Client: A tyrosine sits on a strand of my target, a NUDIX domain-containing protein from Hyphomicrobiales, at the site facing my 64-residue minibinder.

The target sequence: MSEGMRETPVRKPRPEIRFRRKVVIYATWHEKLLIFTEPDFPEVGVQVPGGTVEDGEELEAAARRELLEETGLAPPGAFEPLGEMTYVFQSETFERGAVRFQHHRTFFHVALDDVAAENWAWTEQTPDGGGPPIRMAFSFVPLLPPPVLFGRLDALLPELLVRLDLEVPGR

The starting binder: MRIVRFTPADYSGSEIEIEGPDDKLSVVVDREVKDDDGETRRVRVFVRWAPGADKPSQIRIEEL

A model of the two together, with the target as the first chain:
């Protein structure tokens, strides 16, 4: 029989899953955290530098590269690993369908030695997701209280506070 | 006012409707939705538009 429709309901294809290794950088100066916003998309809120680890790239090297590319900063200090977490989200449009992303994030801390300006503008010319350059507005905010960040980027701020001895442990 | 209606692929039990003001290029909203198994989930939905576009350039959905 060519009419097999009653055997199973018609279902939409499940979204493709794309896995990415990501680095996230908590850069600090005078007990403040380096953050940015995107002036073109203010509702997205506050973010921190980070990006995709390239094939064959060491995690610390990726963190140094992404900080330089996104902020212009190249601090000589150590990038200290803080921990990891997995971040999952779905991206879709009416015209391209859905993609499920699974980002394995490694968080680093780096202390900045000197900071020439307390805020500046920067443009990311080659965004990880493709598309036009992204305008960024950088500034520093206090770590206490820890800022709320886009997309669970604040997930390891409690660990950072412990490492910096800035919070009485609520553990 | 731009109206976005869609049923997310992983949350097929719910249609989501989002109002995007014409003077903004992005909105962020939280919703309760049903997944494919009928389980209630809380999600945050990010919508971006290119300037002048009626249809979103990106819809991003994350579980809370």
């Amino acid at each position: 029989m060519s009419e097999g429709m009653r055997e199973t309901p018609v279902r939409k294809p499940r979204p493709e899953i794309r896995f990415r290794r990501k680095v996230v950088i908590y850069a600090t100066w005078h007990e403040k955290l380096l953050i940015f916003t995107e002036p073109d998309f203010p509702e997205v809120g506050v973010q921190v530098p980070g990006g995709t680890v390239e094939d064959g790239e060491e995690l610390e090297a990726a963190a140094r590269r992404e900080l330089l590319e996104e902020t212009g900063l190249a601090p000589p200090g150590a990038f200290e690993p803080l921990g990891e977490m997995t971040y999952v989200f779905q991206s879709e449009t009416f015209e391209r369908g859905a993609v499920r992303f699974q980002h394995h994030r490694t968080f680093f801390h780096v202390a900045l030695d000197d900071v020439a300006a307390e805020n500046w503008a920067w443009t990311e010319q080659t965004p990880d997701g493709g598309g036009p350059p992204i305008r960024m507005a950088f500034s520093f905010v206090p770590l206490l209280p820890p800022p709320v960040l886009f997309g669970r980027l604040d997930a390891l701020l409690p660990e950072l506070l412990v490492r910096l001895d800035l919070e009485v442990p609520g553990r | 006012m731009r109206i976005v209606r869609f049923t997310p692929a992983d949350y097929s039990g719910s249609e989501i409707e989002i109002e995007g003001p014409d003077d903004k290029l992005s909105v962020v909203v939280d919703r309760e939705v049903k997944d494919d198994d009928g389980e209630t989930r809380r999600v945050r939905v990010f919508v971006r538009w290119a300037p002048g576009a009626d249809k979103p350039s990106q819809i991003r959905i994350e579980e809370l």

Consultant: Every structure and binding verdict here is computed, with no experiment behind it. Each variant changes the binder and is judged against the current lead, initially your starting design.

Client: Tryptophan 49, in a loop, grazes target Phe41. Is tryptophan 49 to serine positive, negative or null for affinity?

Consultant: Negative, the prediction says. Ser49 cannot be placed reliably, so the contacts offer no explanation. The large ring may support the binder's own fold.

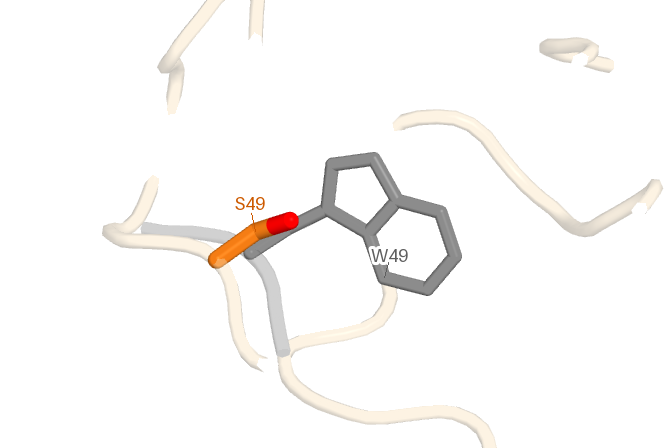
Tryptophan 49 to serine, with the old side chain gray, the new one orange, and no target residue near enough to appear in blue. Only one of the repeated predictions is pictured each time, with dashes for its possible hydrogen bonds; the discussion ignores those that don't recur across predictions.

Client: Loop residue Asp10 lies against target Pro15 and Gln90, bonds to Gln90 through its backbone and pairs with target Arg100. Strand residue Val27 brushes target Glu43. With aspartate 10 to glycine and valine 27 to alanine, does the binder hold on as well?

Consultant: Yes, and far better as modelled, so both changes enter the current lead. Gly10 only skims target Lys12 and Arg14, Ala27 still brushes Glu43, and binder Ala9 gains a backbone hydrogen bond to Gln90. Glycine's flexibility may let the loop settle, but neither change can be credited alone.

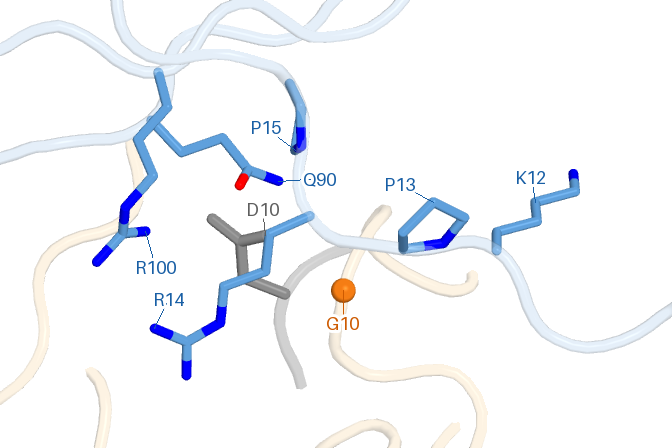
Aspartate 10 to glycine, with target Lys12, Arg14, Pro15, Gln90 and Arg100.

Client: Loop residue Lys55 rests on target Phe94. Does lysine 55 to arginine improve binding?

Consultant: No, predicted binding is on a par, so lysine stays. Arginine keeps that contact and adds a salt bridge to target Glu95, perhaps too exposed to water to count for much.

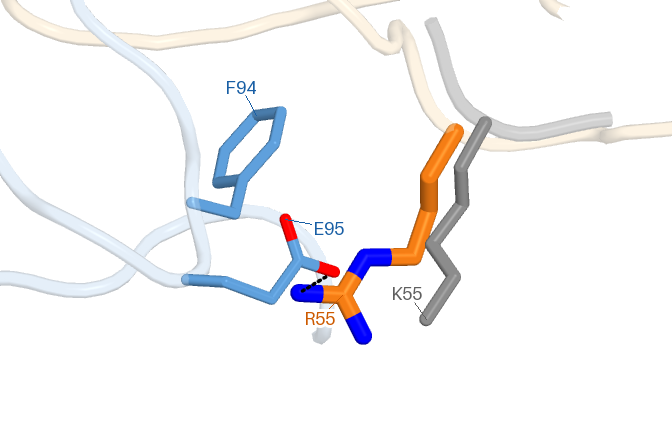
Lysine 55 to arginine, with target Phe94 and Glu95.

Client: In the loops, Leu25 meets target Phe41 and Pro56 meets target Phe94. How do you rate leucine 25 to phenylalanine with proline 56 to tyrosine?

Consultant: Harmful, by the prediction. Phe25 stays on Phe41, while Tyr56 leaves Phe94 to hydrogen-bond with target Glu92. Binder Gln58 reaches target Thr93, but binder Phe46 loses target Phe150. The lost nonpolar packing may outweigh the gains.

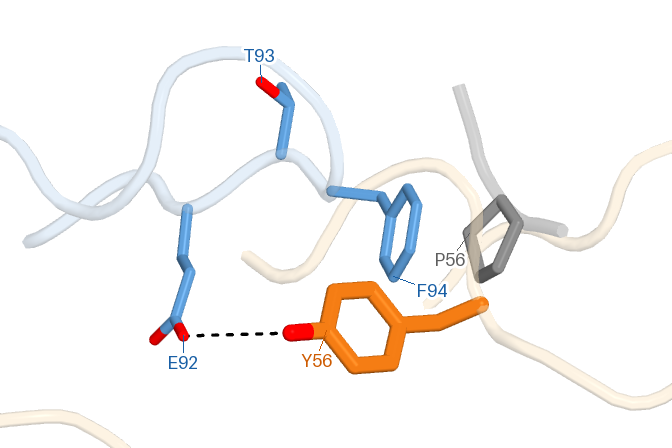
Proline 56 to tyrosine, with target Glu92, Thr93 and Phe94.

Client: Loop residue Pro8 skims target Gln90 and Glu92, and strand residue Glu62 leans on target Tyr87 and hydrogen-bonds to it. Up, down or flat for proline 8 to glutamate with glutamate 62 to serine?

Consultant: Predicted binding goes far down. Glu8 bonds to Gln90 but brings negative charge near Glu92. Ser62 keeps the Tyr87 bond, yet binder Arg60 loses its own, and packing on target Phe41 and Phe150 thins. Repulsion and these losses may both contribute, despite new polar contacts elsewhere.

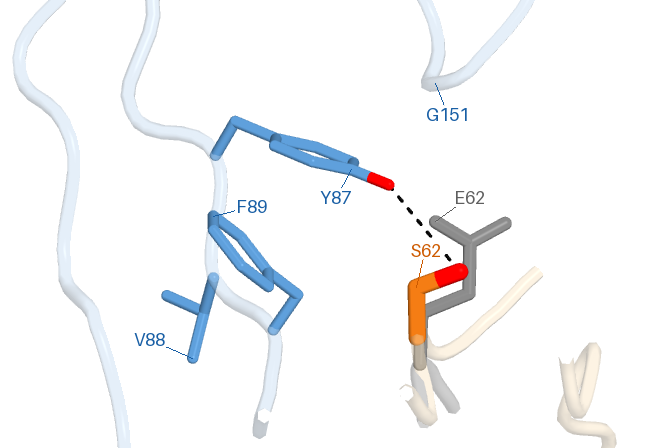
Glutamate 62 to serine, with target Tyr87, Val88 and Phe89.

Client: Strand residue Phe6 lies against target Glu92, and strand residue Ile59 pairs with it backbone to backbone. Is phenylalanine 6 to lysine with isoleucine 59 to histidine affinity-enhancing, reducing or neutral?

Consultant: Strongly affinity-reducing, as computed. The binder shifts, Lys6 finds no lasting contact, and His59 trades the backbone pairing for other bonds to target Ser91 and Glu92. Disturbed strand pairing is a plausible cause, though either change could be responsible.

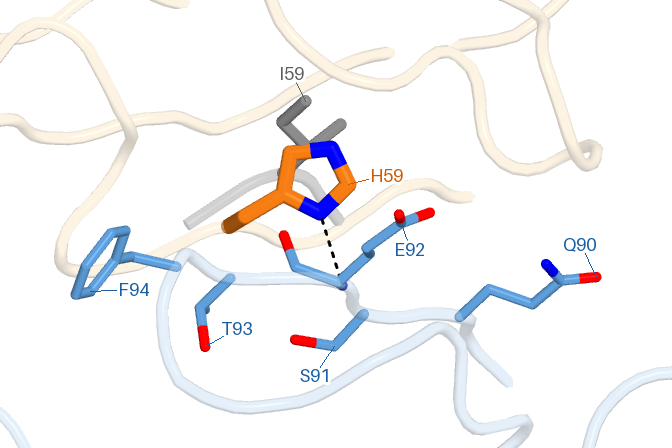
Isoleucine 59 to histidine, with target Gln90 through Phe94.

Client: Loop residue Asp54 has no stable target contact. Positive, negative or null for aspartate 54 to arginine?

Consultant: Null is the prediction, and aspartate stays. Arginine finds no partner either, which probably explains why reversing the charge matters so little.

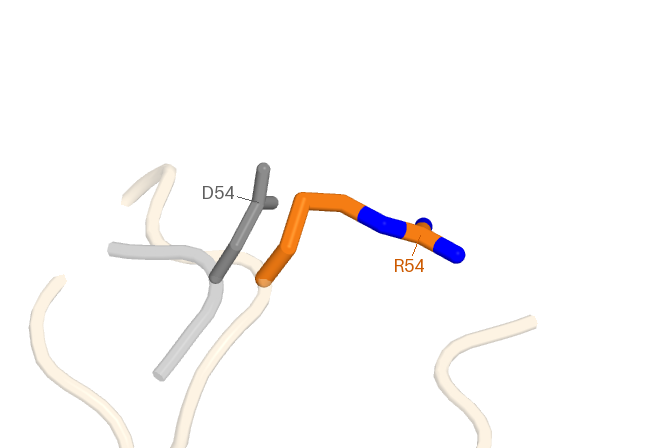
Aspartate 54 to arginine, with no target residue close enough to draw.

Client: Loop residue Ala9 touches target Pro15 and bonds to target Gln90, while strand residue Val28 rests against target Glu43. Does the hold survive alanine 9 to threonine with valine 28 to glutamate?

Consultant: It is expected to be far weaker. Thr9 adds contacts with target Glu92 and Ala98, but Glu28 leaves Glu43 and merely grazes target Phe150. An acid probably sits poorly beside Glu43, although that change is not isolated here.

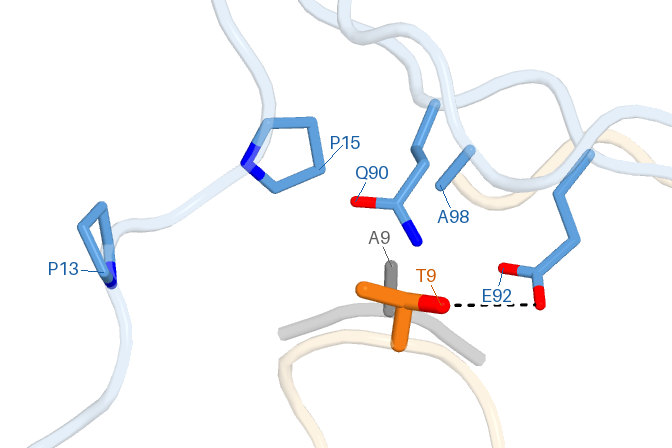
Alanine 9 to threonine, with target Pro15, Gln90, Glu92 and Ala98.

Client: On the strands, Arg5 just reaches target Phe94, and Ala27 target Glu43. Does arginine 5 to glutamate with alanine 27 to phenylalanine improve on the current lead?

Consultant: No, predicted binding declines. Glu5 still skims Phe94, and Phe27 makes no lasting contact. Binder Ser26 and Phe46 come away from target Phe41 and Phe150, respectively, perhaps because bulk at 27 distorts the sheet.

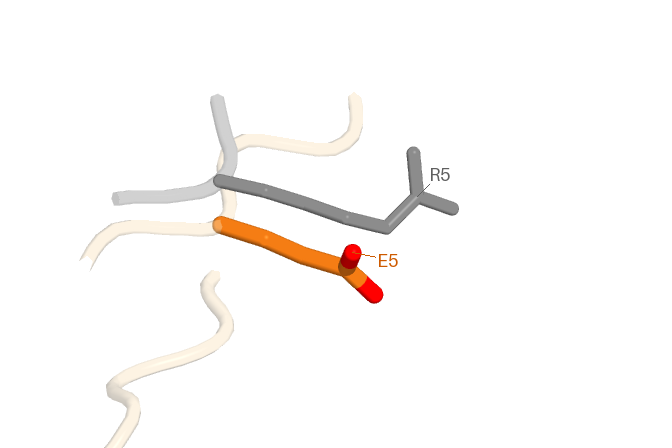
Arginine 5 to glutamate, with no target residue within drawing range.

Client: Strand residue Arg60 bonds to target Tyr87 and lies across target Tyr87, Phe89 and Phe150, near the target's like-charged Arg105. How do you rate arginine 60 to glutamine?

Consultant: Neutral, as modelled, so arginine remains. Glutamine keeps the Tyr87 bond and the Phe89 contact. Relief from repulsion may offset the reduced packing.

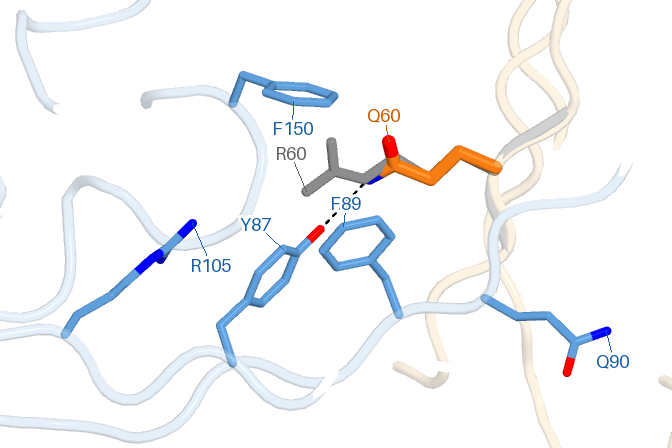
Arginine 60 to glutamine, with target Tyr87, Phe89, Arg105 and Phe150.

Client: Strand residue Ser26 touches target Phe41 and bonds to target Glu43, and Pro56 sits on target Phe94. Which way does binding go with serine 26 to tyrosine and proline 56 to isoleucine?

Consultant: Sharply down, in the prediction. Tyr26 touches Glu43 without the hydrogen bond, and Ile56 loses Phe94. Binder Lys24, Leu25 and Val28 also lose their contacts with the Phe41 and Glu43 patch, although others form elsewhere. Tyrosine may be too large to let that patch close.

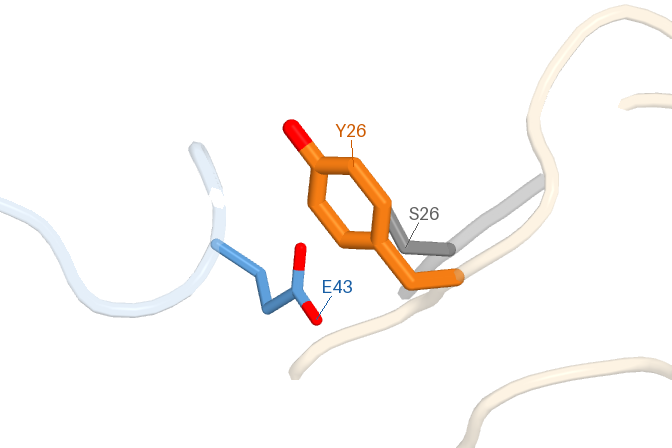
Serine 26 to tyrosine beside target Glu43, with the old binder laid onto the new pose.

Client: Strand residue Thr40 has no regular partner on the target. How would you categorise threonine 40 to leucine?

Consultant: Affinity-neutral by prediction, and not carried forward. Leucine also stays clear, so its greasier side chain presumably has no target surface to bury against.

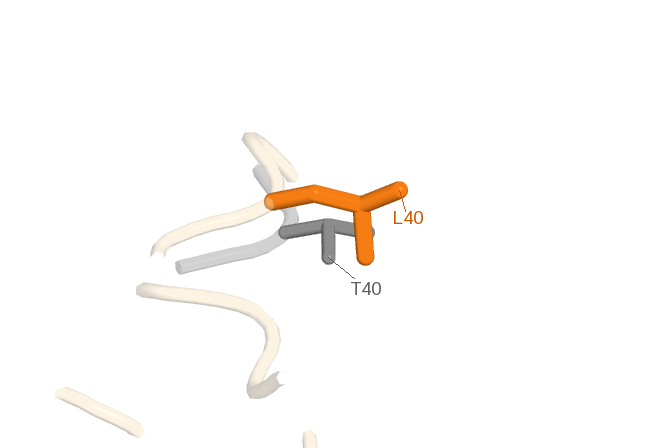
Threonine 40 to leucine, with no target residue near enough to show.

Client: Strand residue Val4 contacts target Phe94, and Glu62 holds target Tyr87. Positive, negative or null for valine 4 to leucine with glutamate 62 to proline?

Consultant: Negative, as computed. Leu4 keeps Phe94, but Pro62 only brushes Tyr87, and binder Arg60 lets go of that ring too. New contacts from binder Ser12 and Glu63 apparently cannot compensate.

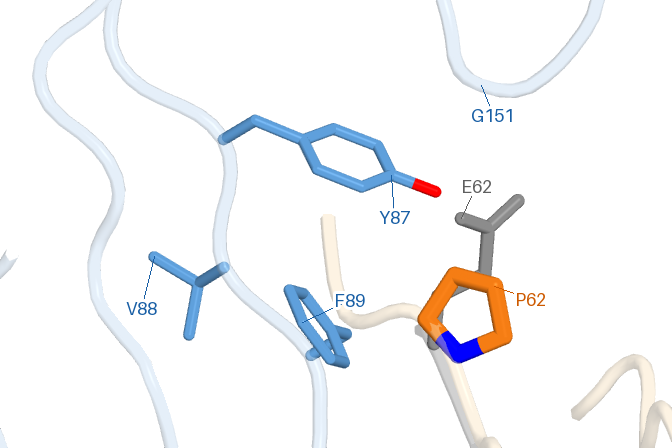
Glutamate 62 to proline, with target Tyr87, Val88 and Phe89.

Client: With Phe6 against target Glu92 and Glu62 on target Tyr87, does phenylalanine 6 to arginine plus glutamate 62 to valine hold on as well as before?

Consultant: No, its modelled hold is much poorer. Arg6 forms a salt bridge with Glu92 and Val62 touches Tyr87, but neither binder position 60 nor 62 now bonds to that tyrosine. Losing those bonds and the Phe6 ring may both cost.

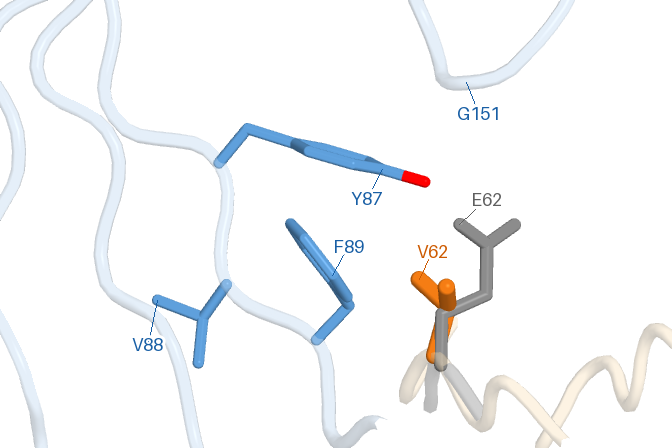
Glutamate 62 to valine, with target Tyr87, Val88 and Phe89.

Client: At that same contact with target Tyr87, does glutamate 62 to isoleucine alone improve binding?

Consultant: No, binding is predicted to decline. Isoleucine rests on the ring but cannot hydrogen-bond to it, and binder Arg60 loses Tyr87 as well. This suggests that glutamate both engages the tyrosine and positions the arginine.

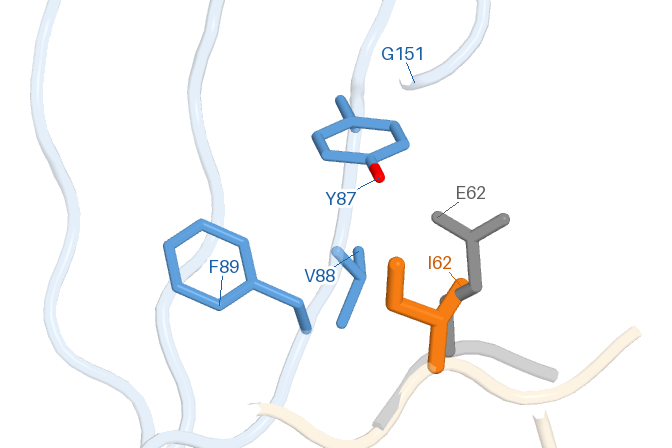
Glutamate 62 to isoleucine, with target Tyr87, Val88 and Phe89.

Client: Ala27 only grazes target Glu43. How do you rate alanine 27 to histidine?

Consultant: Harmful, going by the prediction. Histidine grazes Glu43 too, so the contacts do not explain it. Together with the phenylalanine variant, it hints at limited room here.

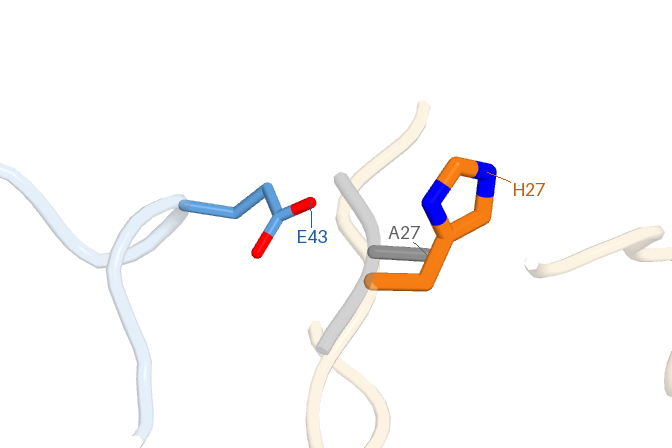
Alanine 27 to histidine, with target Glu43.

Client: Loop residue Ser12 skims target Arg11, and Glu62 bonds to target Tyr87. Up, down or flat for serine 12 to tryptophan with glutamate 62 to isoleucine?

Consultant: Far down, as modelled. Trp12 settles against target Pro9 and Arg11, but Ile62 hardly reaches Tyr87, and binder Arg60 again loses it. Isoleucine is unfavorable alone, so it probably accounts for part of the drop.

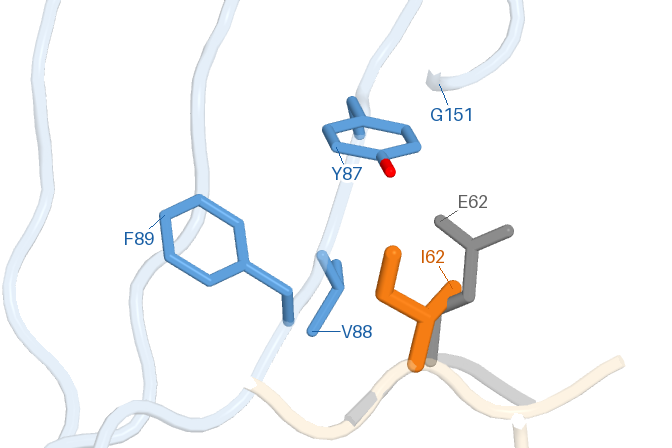
Glutamate 62 to isoleucine, with target Tyr87, Val88, Phe89 and Gly151.

Client: Strand residue Phe46 lies against target Phe150. How would you categorise phenylalanine 46 to leucine?

Consultant: Affinity-enhancing in the prediction, so it joins the current lead. Leucine keeps Phe150 and also reaches target Val44. Its branched side chain may fit this nonpolar patch better than a flat ring.

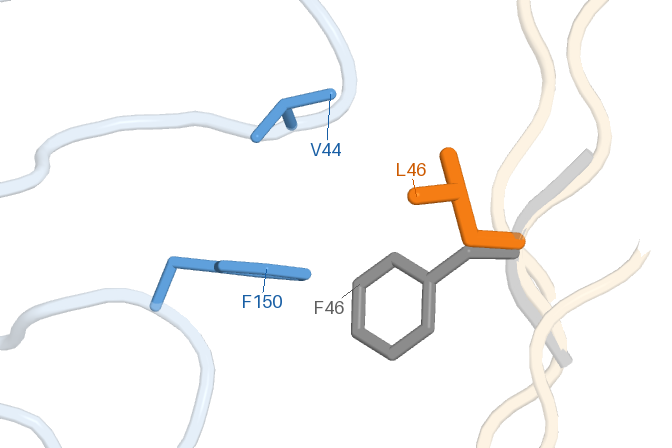
Phenylalanine 46 to leucine, with target Val44 and Phe150.

Client: Which design is best overall?

Consultant: The one combining aspartate 10 to glycine, valine 27 to alanine and phenylalanine 46 to leucine. It is predicted to bind far better than the start, with a confidently modelled interface.

Its sequence: MRIVRFTPAGYSGSEIEIEGPDDKLSAVVDREVKDDDGETRRVRVLVRWAPGADKPSQIRIEEL

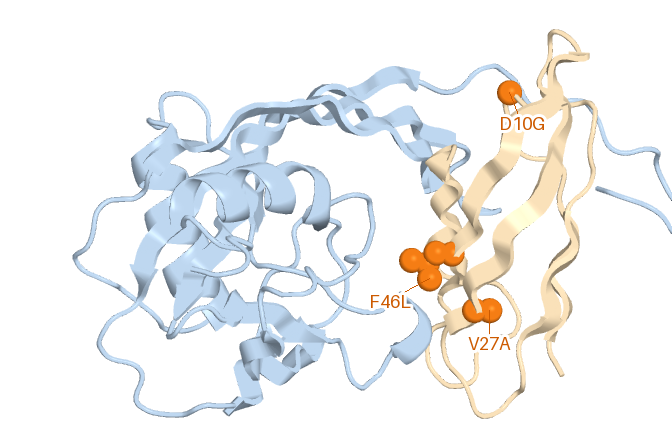
The whole final complex, with the target pale blue, the binder pale orange and the side chains that differ from the start as orange spheres.

Client: So what does this target want from a binder?

Consultant: The predictions favor a binder strand whose Ile59 and Ile61 pair with the backbone of target Glu92 and Gln90. Beside that pairing, they favor hydrogen bonds to target Tyr87 from glutamate at 62 and arginine or glutamine at 60.

The favored design also covers the target's phenylalanines. Binder Val4, Phe6 and Pro56 give target Phe94 nonpolar partners, and Leu46 spans target Phe150 and Val44. Binder Leu25, Ser26 and Arg48 meet target Phe41, while the positive charges of Lys24 and Arg48 pair with target Glu43 and Glu38. Small residues appear to suit binder positions 10, 26 and 27, though that evidence comes mostly from paired changes.

The predictions argue against bulk at 27, a nonpolar residue at 62 and serine in place of Trp49. Less certainly, they disfavor acids facing target Glu43 or Glu92, and replacing binder Phe6 or Pro56. New contacts at the rim do not appear to repay losses at these central ones.